Mutations in a minibinder designed against a Streptosporangium HicB-like antitoxin

The starting design was an 87-residue minibinder that laid an extended loop along a strand of its target, with neighbouring loops and helices making further contacts. The target was a HicB-like antitoxin domain-containing protein from Streptosporangium, and the sequence used may be only one domain of it. All structures and binding outcomes described here were predicted by computation, and none was measured.

Target sequence: MTGTPLQLTMRAIRKADYWIALPVDAPIAGGVSGDTLPELYEEVEAAKHFILDAPSEAEIVVTYLYEVAGVSPTVLDTYRELRTQRDQVAARLGETAREAVAALRAAGVSVRDSAALLELSKSRIDQLSA

Starting design: MEELLEAIEEVFKEGEAVSLKEFGEKLKEKGVSEEDIEEAKELVRKFLGKGWPSFKEVVERKGLAIVPSEENGKKLRKFVEELLKNN

Predicted starting complex, target first:
Amino acid sequence: MTGTPLQLTMRAIRKADYWIALPVDAPIAGGVSGDTLPELYEEVEAAKHFILDAPSEAEIVVTYLYEVAGVSPTVLDTYRELRTQRDQVAARLGETAREAVAALRAAGVSVRDSAALLELSKSRIDQLSA
Amino acid sequence: MEELLEAIEEVFKEGEAVSLKEFGEKLKEKGVSEEDIEEAKELVRKFLGKGWPSFKEVVERKGLAIVPSEENGKKLRKFVEELLKNN
């Protein structure tokens, strides 16, 4: 994978019984809509290259800002940031666990003791050793 | 056509972003016939597509939304007037 993905920021705005997505920095008179967020996401994915005037092969990362009347954007943003941090930590833990198993096994530590030290199952130690 | 354009412009003055479905419902509230509502939606689709370089797939989707404003209503009227001159 080479190149830096293009960035598209969409305002996802809650209407009475549906959603609208408008681009933050694009000079267009419109956007997309959907009855649910999953449907809205489909419409954005279908339109994103058009919205950015980008070639169809360009990689585009879409970021959503959510606007719901009566709901603090700060609460939503904080929750979503914490979820991102959780996912990043989980990925780093998986990488570190593989490295730790390799080092323990090379030092002669048994599968049983490696599992106890890392607080993982023996089967997980075997998976990380494959 | 002038009556239809006036109705479209009145909806555009409300200034709230809406789906094409809600746009049609607003026109119906103003007494526009179902036949004229579908024509209005098609004019809006053409208007939006003119501003988007590779627009066919987007224009045909049901999920289009418009951002109405008095300025965009004036632009739409100009667009329709140019379309009619070329026919």

In the extended loop, binder Gly63, Ala65 and Val67 paired backbone to backbone with target Ser33, Gly31 and Ala29, respectively. Binder Trp52, Val58 and Arg61 lay against the target helix bearing Glu43 and Phe50, while binder Glu16, Ala17, Ser19 and Glu22 met the target loop bearing Lys15 and Tyr18. Each mutant was made from the best design so far and compared with it.

The first mutant was S19L+R61V+G63T+V67Y. Binder Ser19 had hydrogen-bonded to target Tyr18, binder Arg61 had formed a salt bridge with target Glu43, and binder Gly63 and Val67 had shared in the backbone pairing. Predicted affinity decreased. The binder could not be placed reliably on the target, and the loss could not be assigned to any one mutation.

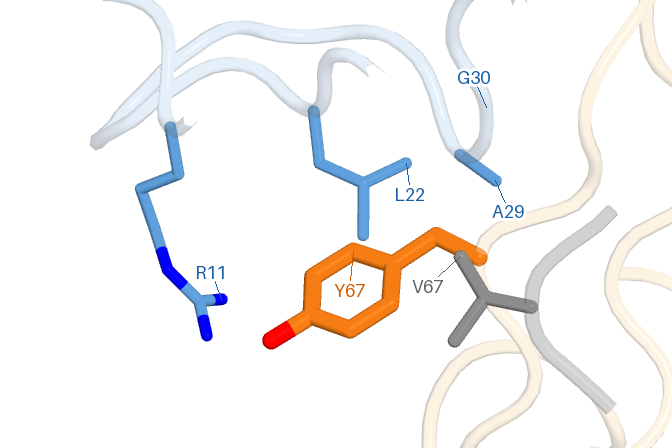
V67Y is shown near target Arg11, Leu22, Ala29 and Gly30, with the old side chain in gray, the new one in orange and target residues in blue. These views use one predicted model apiece and draw its polar contacts as dashes; the description keeps to bonds found in a majority of the models.

V18H changed a binder loop valine that only grazed target Lys15, Tyr18 and Ile20. Computed binding went down, and no dependable model of the complex emerged. Such light contacts explained little, although the larger, more polar histidine may have disturbed the shape of the loop.

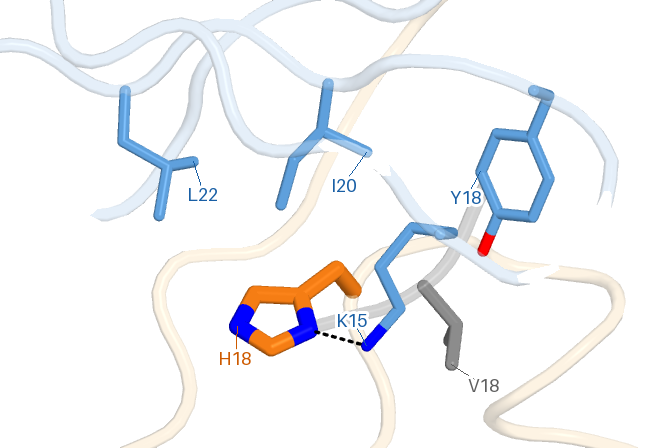
V18H is shown with target Lys15, Tyr18, Ile20 and Leu22.

V67E replaced the binder valine that rested against target Leu22 and Ala29. The mutation was predicted to impair binding and left the binder's position uncertain. A carboxylate is costly to remove from water, and this nonpolar patch probably offered nothing in compensation.

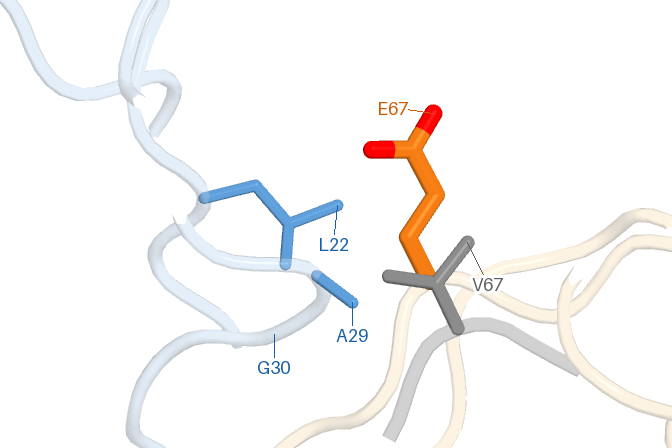
V67E is shown with target Leu22, Ala29 and Gly30.

In E16V, the residue replaced was the binder loop glutamate that lay along target Lys15 and formed a salt bridge with it. Predicted affinity fell, with no well-defined binding arrangement. Valine cannot pair with a lysine's charge, so loss of the salt bridge was a plausible cause.

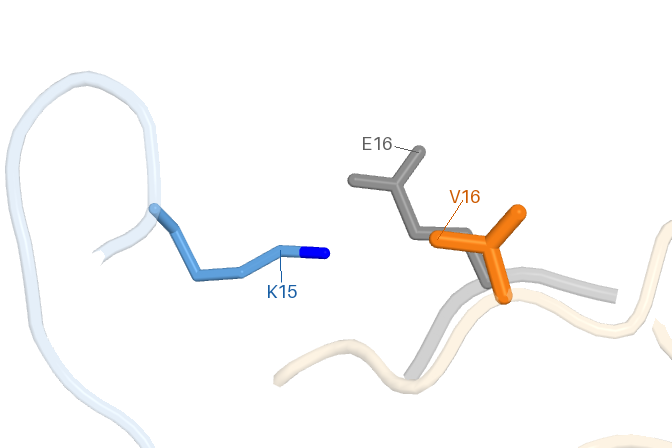
E16V is shown with target Lys15.

A17S+P53K+S54A+L64K altered binder Ala17, whose backbone hydrogen-bonded to target Lys15, along with binder Pro53, Ser54 and Leu64, which brushed target Asp53, Phe50 and the Gly31 to Ser33 stretch, respectively. Computed binding dropped sharply, and the complex was too uncertain to yield contacts. A charge within the pairing loop or the loss of proline at the start of helix 4 might have contributed, but neither was tested alone.

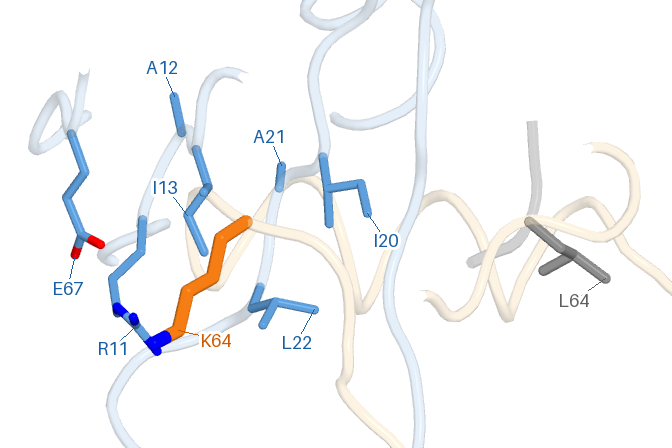
L64K is overlaid on the earlier design's pose, with target Arg11, Ala12, Ile13, Ile20, Ala21, Leu22 and Glu67.

E16R+P53K+K62E+G63D changed the charge at four binder positions. Glu16 had paired with target Lys15, Pro53 and Lys62 had lain at the fringes of target Asp53 and Ser33, and Gly63 had hydrogen-bonded to that serine. The combination was predicted to impair binding and gave no trustworthy placement. Repulsion between the new arginine and target Lys15 was one of several possible reasons.

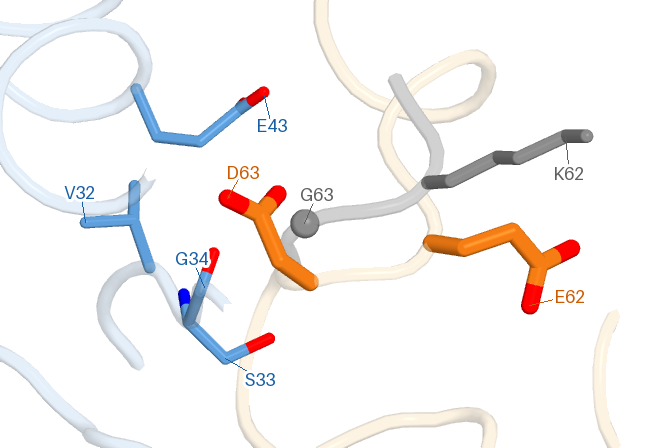
G63D and K62E are overlaid on the earlier design's pose, with target Val32, Ser33, Gly34 and Glu43.

W52L put a smaller side chain in place of the binder loop tryptophan that covered target Ile28 and Phe50. Predicted affinity was essentially unchanged, and the mutation was not kept. Leucine still reached Phe50 but no longer packed against Ile28, suggesting that the full indole ring was dispensable.

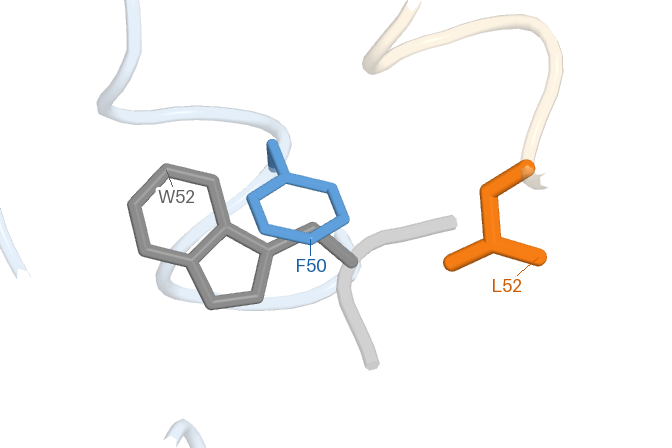
W52L is shown with target Phe50, the old binder being overlaid on the new pose.

W52F+R61K+G63N+A65F changed that same tryptophan, the binder arginine paired with target Glu43, the glycine bonded to target Ser33, and the alanine nestled against target Ile20 and Val32. Computed binding went down, and the binder found no convincing position. Phenylalanine may have been too bulky at binder position 65, where the two backbones ran close together, though its effect was not isolated.

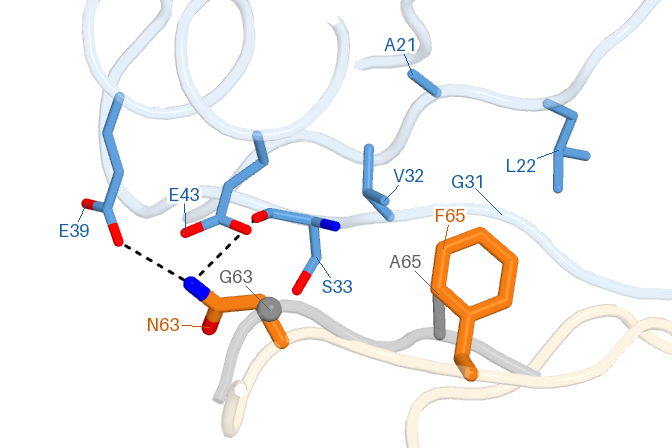
A65F and G63N are shown with target Ala21, Leu22, Gly31, Val32, Ser33, Glu39 and Glu43.

W52Y+E57K+G63N+L64I again replaced binder Trp52, on target Ile28 and Phe50, and binder Gly63, opposite target Ser33. Binder Glu57 in helix 4 had made no lasting contact, and binder Leu64 had only skimmed the target. Predicted affinity increased greatly, and this mutant became the best design so far, with all four mutations carried forward.

Binder Asn63 kept the backbone pairing with target Ser33, added hydrogen bonds to target Glu39 and Glu43, and lay against the latter. Binder Tyr52 rested on target Pro27 and Ile28, and binder Lys57 reached target Phe50, while the new isoleucine remained peripheral. Binder Ala65 gained packing against target Gly31, and binder Arg61 lost its packing against target Ala46. An amide donating hydrogen bonds to carboxylates was a likely contributor, but G63N had also been present in the preceding mutant, so it did not guarantee a gain.

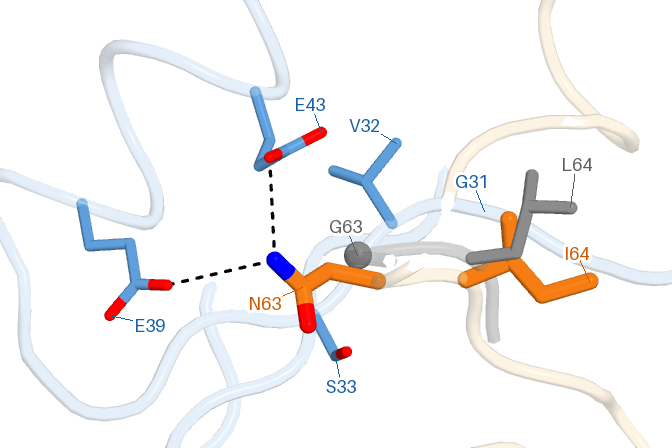
G63N and L64I are shown with target Gly31, Val32, Ser33, Glu39 and Glu43.

On this new background, S54L replaced a serine of binder helix 4 that lightly touched target Phe50 and Asp53. The mutation was predicted to impair binding. Leucine made no persistent contact, and binder Tyr52 lost its packing against target Pro27. A small polar residue apparently suited this spot beside an aspartate better than a bulky nonpolar one.

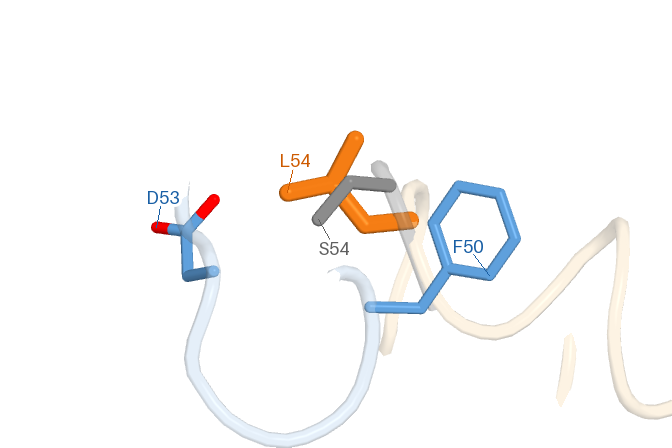
S54L is shown with target Phe50 and Asp53.

N63D converted the binder amide that hydrogen-bonded to target Glu39 and Glu43 into a carboxylate of nearly the same shape. Computed binding fell steeply. Aspartate lost the glutamate contacts and even the backbone pairing, retaining only a glancing contact with target Ser33. Its charged side chain could not donate hydrogen bonds and was probably repelled by the acidic patch.

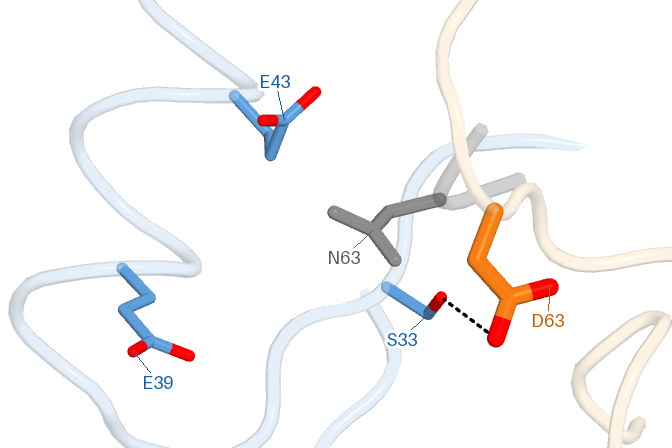
N63D is shown with target Ser33, Glu39 and Glu43.

N72L changed an asparagine in binder helix 5 that had marginal contact with target Ala29. Predicted affinity increased, and the mutation joined the best design so far. Leucine touched Ala29 just as lightly, and binder Val58 lost its packing against target Phe50, so the contacts did not explain the gain. Leucine's greater preference for helices may have steadied the binder.

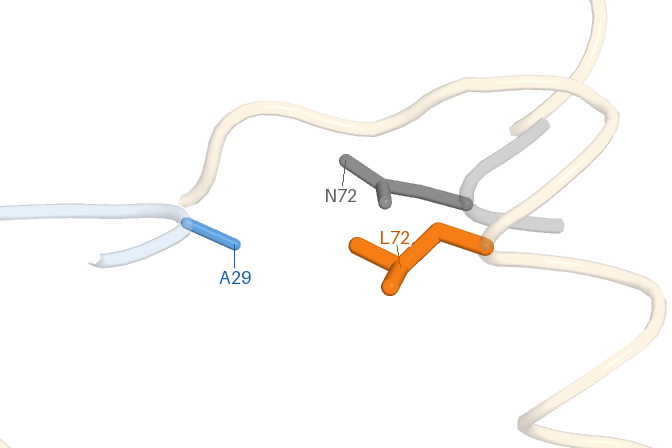
N72L is shown with target Ala29.

A17P replaced the binder loop alanine whose backbone hydrogen-bonded to target Lys15. Computed binding stayed about level, so alanine was retained. Proline preserved the hydrogen bond and added packing against target Leu22. The loop seemed to tolerate the rigid ring without profiting from the extra contact.

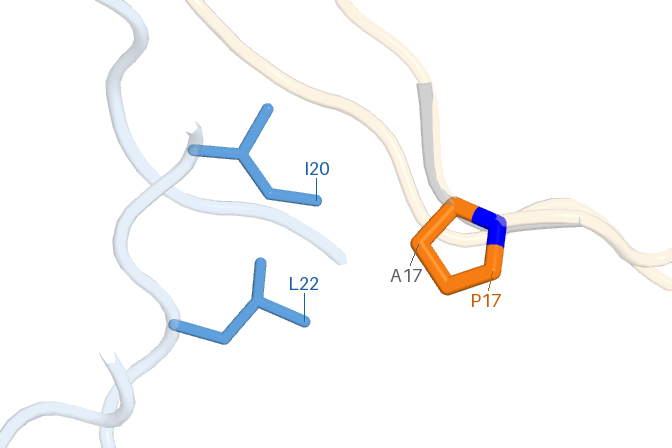
A17P is shown with target Ile20 and Leu22.

K56A shortened a lysine in binder helix 4 that had no consistent contact with the target. Predicted affinity hardly moved, and the mutation was left behind. Alanine likewise stayed clear of the target, although binder Val58 regained its packing against target Phe50. The lysine probably contributed little to the interface.

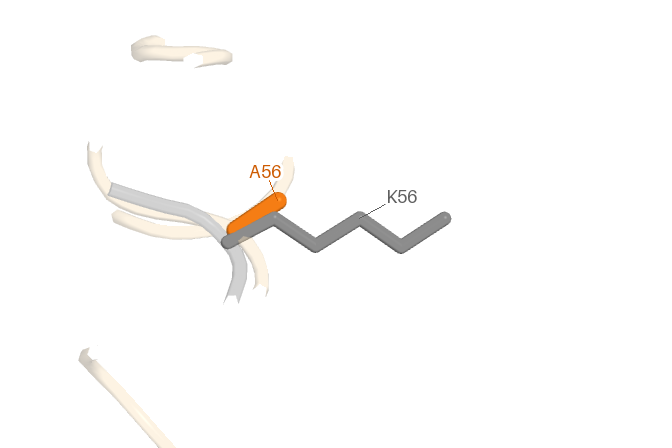
K56A is shown, with no target residue near enough to draw.

G51L added a side chain at the end of binder helix 3, where glycine had made no stable target contact. It was predicted to improve binding and was carried forward. Leucine did not itself engage the target, but its neighbours gained contacts. Binder Tyr52 hydrogen-bonded to the backbone of target Ala29, and binder Ser54 hydrogen-bonded to the backbone of target Phe50 and packed against target Asp53. Replacing a flexible glycine may have held this segment in a shape that fitted the target.

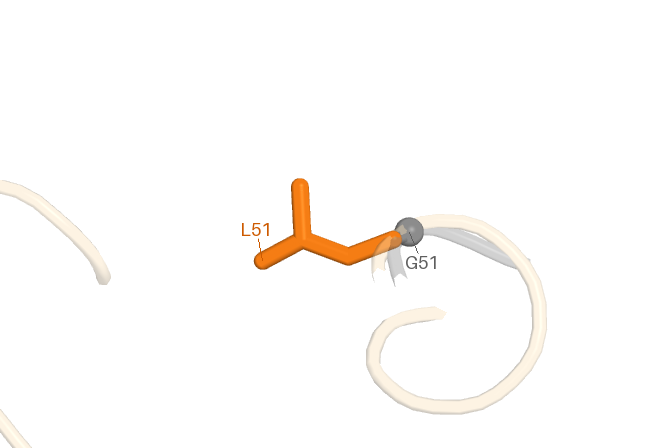
G51L is shown, with no target residue close enough to appear.

V67L lengthened the binder side chain lying on target Leu22 and Ala29. Computed binding remained much the same, and valine stayed in the design. Leucine kept both the packing and the backbone pairing, while elsewhere binder Glu22 gained a salt bridge with target Lys15. Together with V67E, this suggested that nonpolar character mattered more here than exact shape.

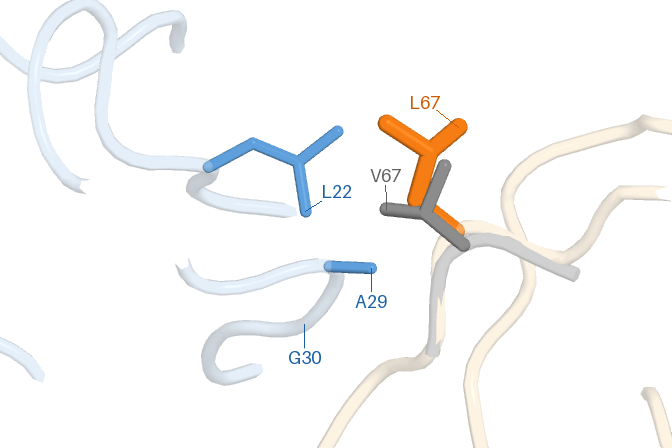
V67L is shown with target Leu22, Ala29 and Gly30.

N63G restored the starting residue in place of the binder asparagine, which at this stage paired with target Ser33 and both hydrogen-bonded to and packed against target Glu43. Predicted affinity decreased. Glycine maintained the backbone pairing but lost the contacts with Glu43, supporting the inference that the asparagine side chain made a contribution of its own.

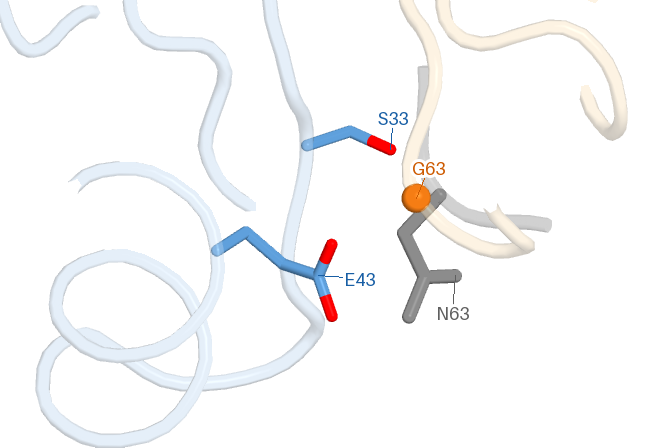
N63G is shown with target Ser33 and Glu43.

E16D+F55Y+I64F+A65I changed the binder glutamate paired with target Lys15, as well as binder Phe55 in helix 4, which sat against target Ile28, Gly30, Gly31 and Ile51. In the pairing loop, binder Ile64 had made only faint contact, and binder Ala65 had fitted against target Ile20, Gly31 and Val32. Computed binding went down by a large margin.

Binder Asp16 lost the salt bridge, and binder Ser54 lost its hydrogen bond to target Phe50. Contacts were also gained: binder Tyr55 hydrogen-bonded to the backbone of target Gly30, binder Phe64 and Val67 packed against that glycine, and binder Ile65 and Asn63 against target Ser33. Aspartate was perhaps too short to reach the lysine, and the added contacts may have reflected crowding, but the four effects could not be separated.

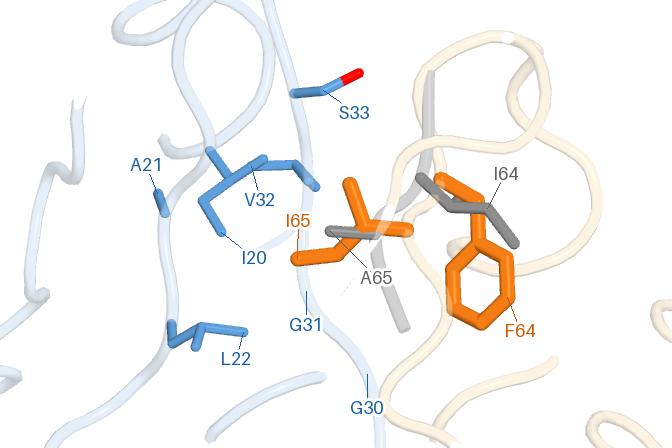
A65I and I64F are shown with target Ile20, Ala21, Leu22, Gly30, Gly31, Val32 and Ser33.

Y52F+V58E+A65F+L83I replaced binder Tyr52, hydrogen-bonded to target Ala29, binder Val58, packed against target Ala47 and Phe50, and binder Ala65 in the pairing loop. Binder Leu83 in helix 5 had no regular target contact. The set was predicted to impair binding severely, and no reliable complex was obtained. Loss of the tyrosine hydroxyl, a charge against a nonpolar surface and bulk beside the paired backbones were all possible causes.

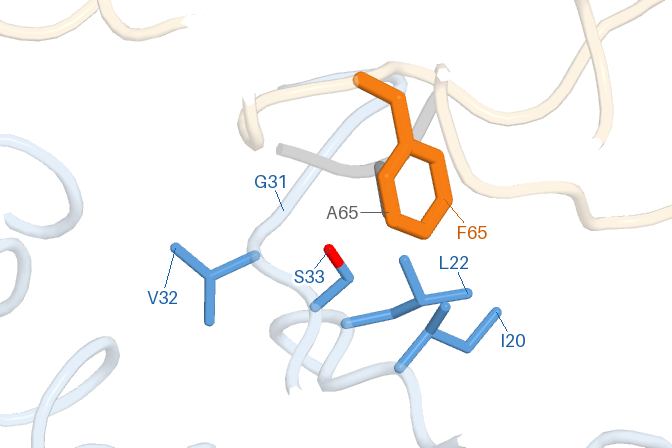
A65F is overlaid on the earlier design's pose, with target Ile20, Leu22, Gly31, Val32 and Ser33.

The best design overall carried G51L+W52Y+E57K+G63N+L64I+N72L. Its predicted affinity was far higher than that of the starting design, and its interface was modelled with confidence.

Final design: MEELLEAIEEVFKEGEAVSLKEFGEKLKEKGVSEEDIEEAKELVRKFLGKLYPSFKKVVERKNIAIVPSEELGKKLRKFVEELLKNN

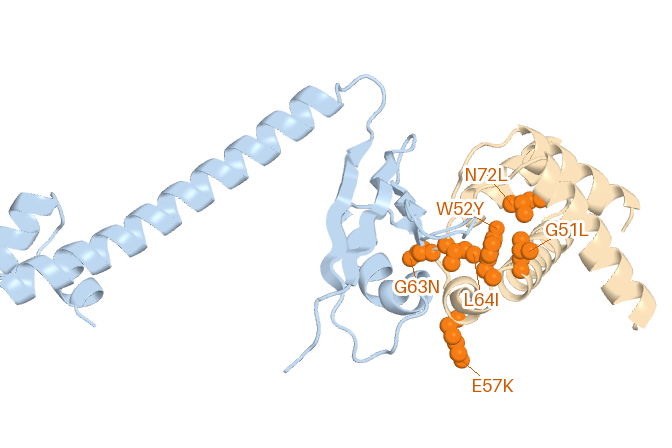
The whole final complex is shown with the target in pale blue, the binder in pale orange and the side chains that differ from the start as orange spheres.

Taken together, the predictions favored a binder whose positions 63, 65 and 67 paired with the backbone of target Ser33, Gly31 and Ala29. At binder position 63 they preferred asparagine, a neutral hydrogen-bond donor facing target Glu43, and at position 67 either valine or leucine against target Leu22. Alanine appeared the safest choice at binder position 65, although larger residues were tried only in combinations. Near the target's Lys15 and Tyr18, the predictions favored keeping binder Glu16 for its salt bridge and binder Val18 beside it.

The rest of the modelled interface rested mainly on binder Tyr52, Phe55, Lys57 and Val58, which covered the nonpolar surface around target Ile28 and Phe50, with binder Ser54 and Arg61 supplying polar contacts. Leucines at binder positions 51 and 72 raised predicted affinity with little or no direct contact, perhaps by supporting the fold. The predictions argued against acidic residues at binder positions 63 and 67, against leucine at position 54, against giving up the salt bridge to target Lys15 and, less certainly, against added bulk in the middle of the pairing loop.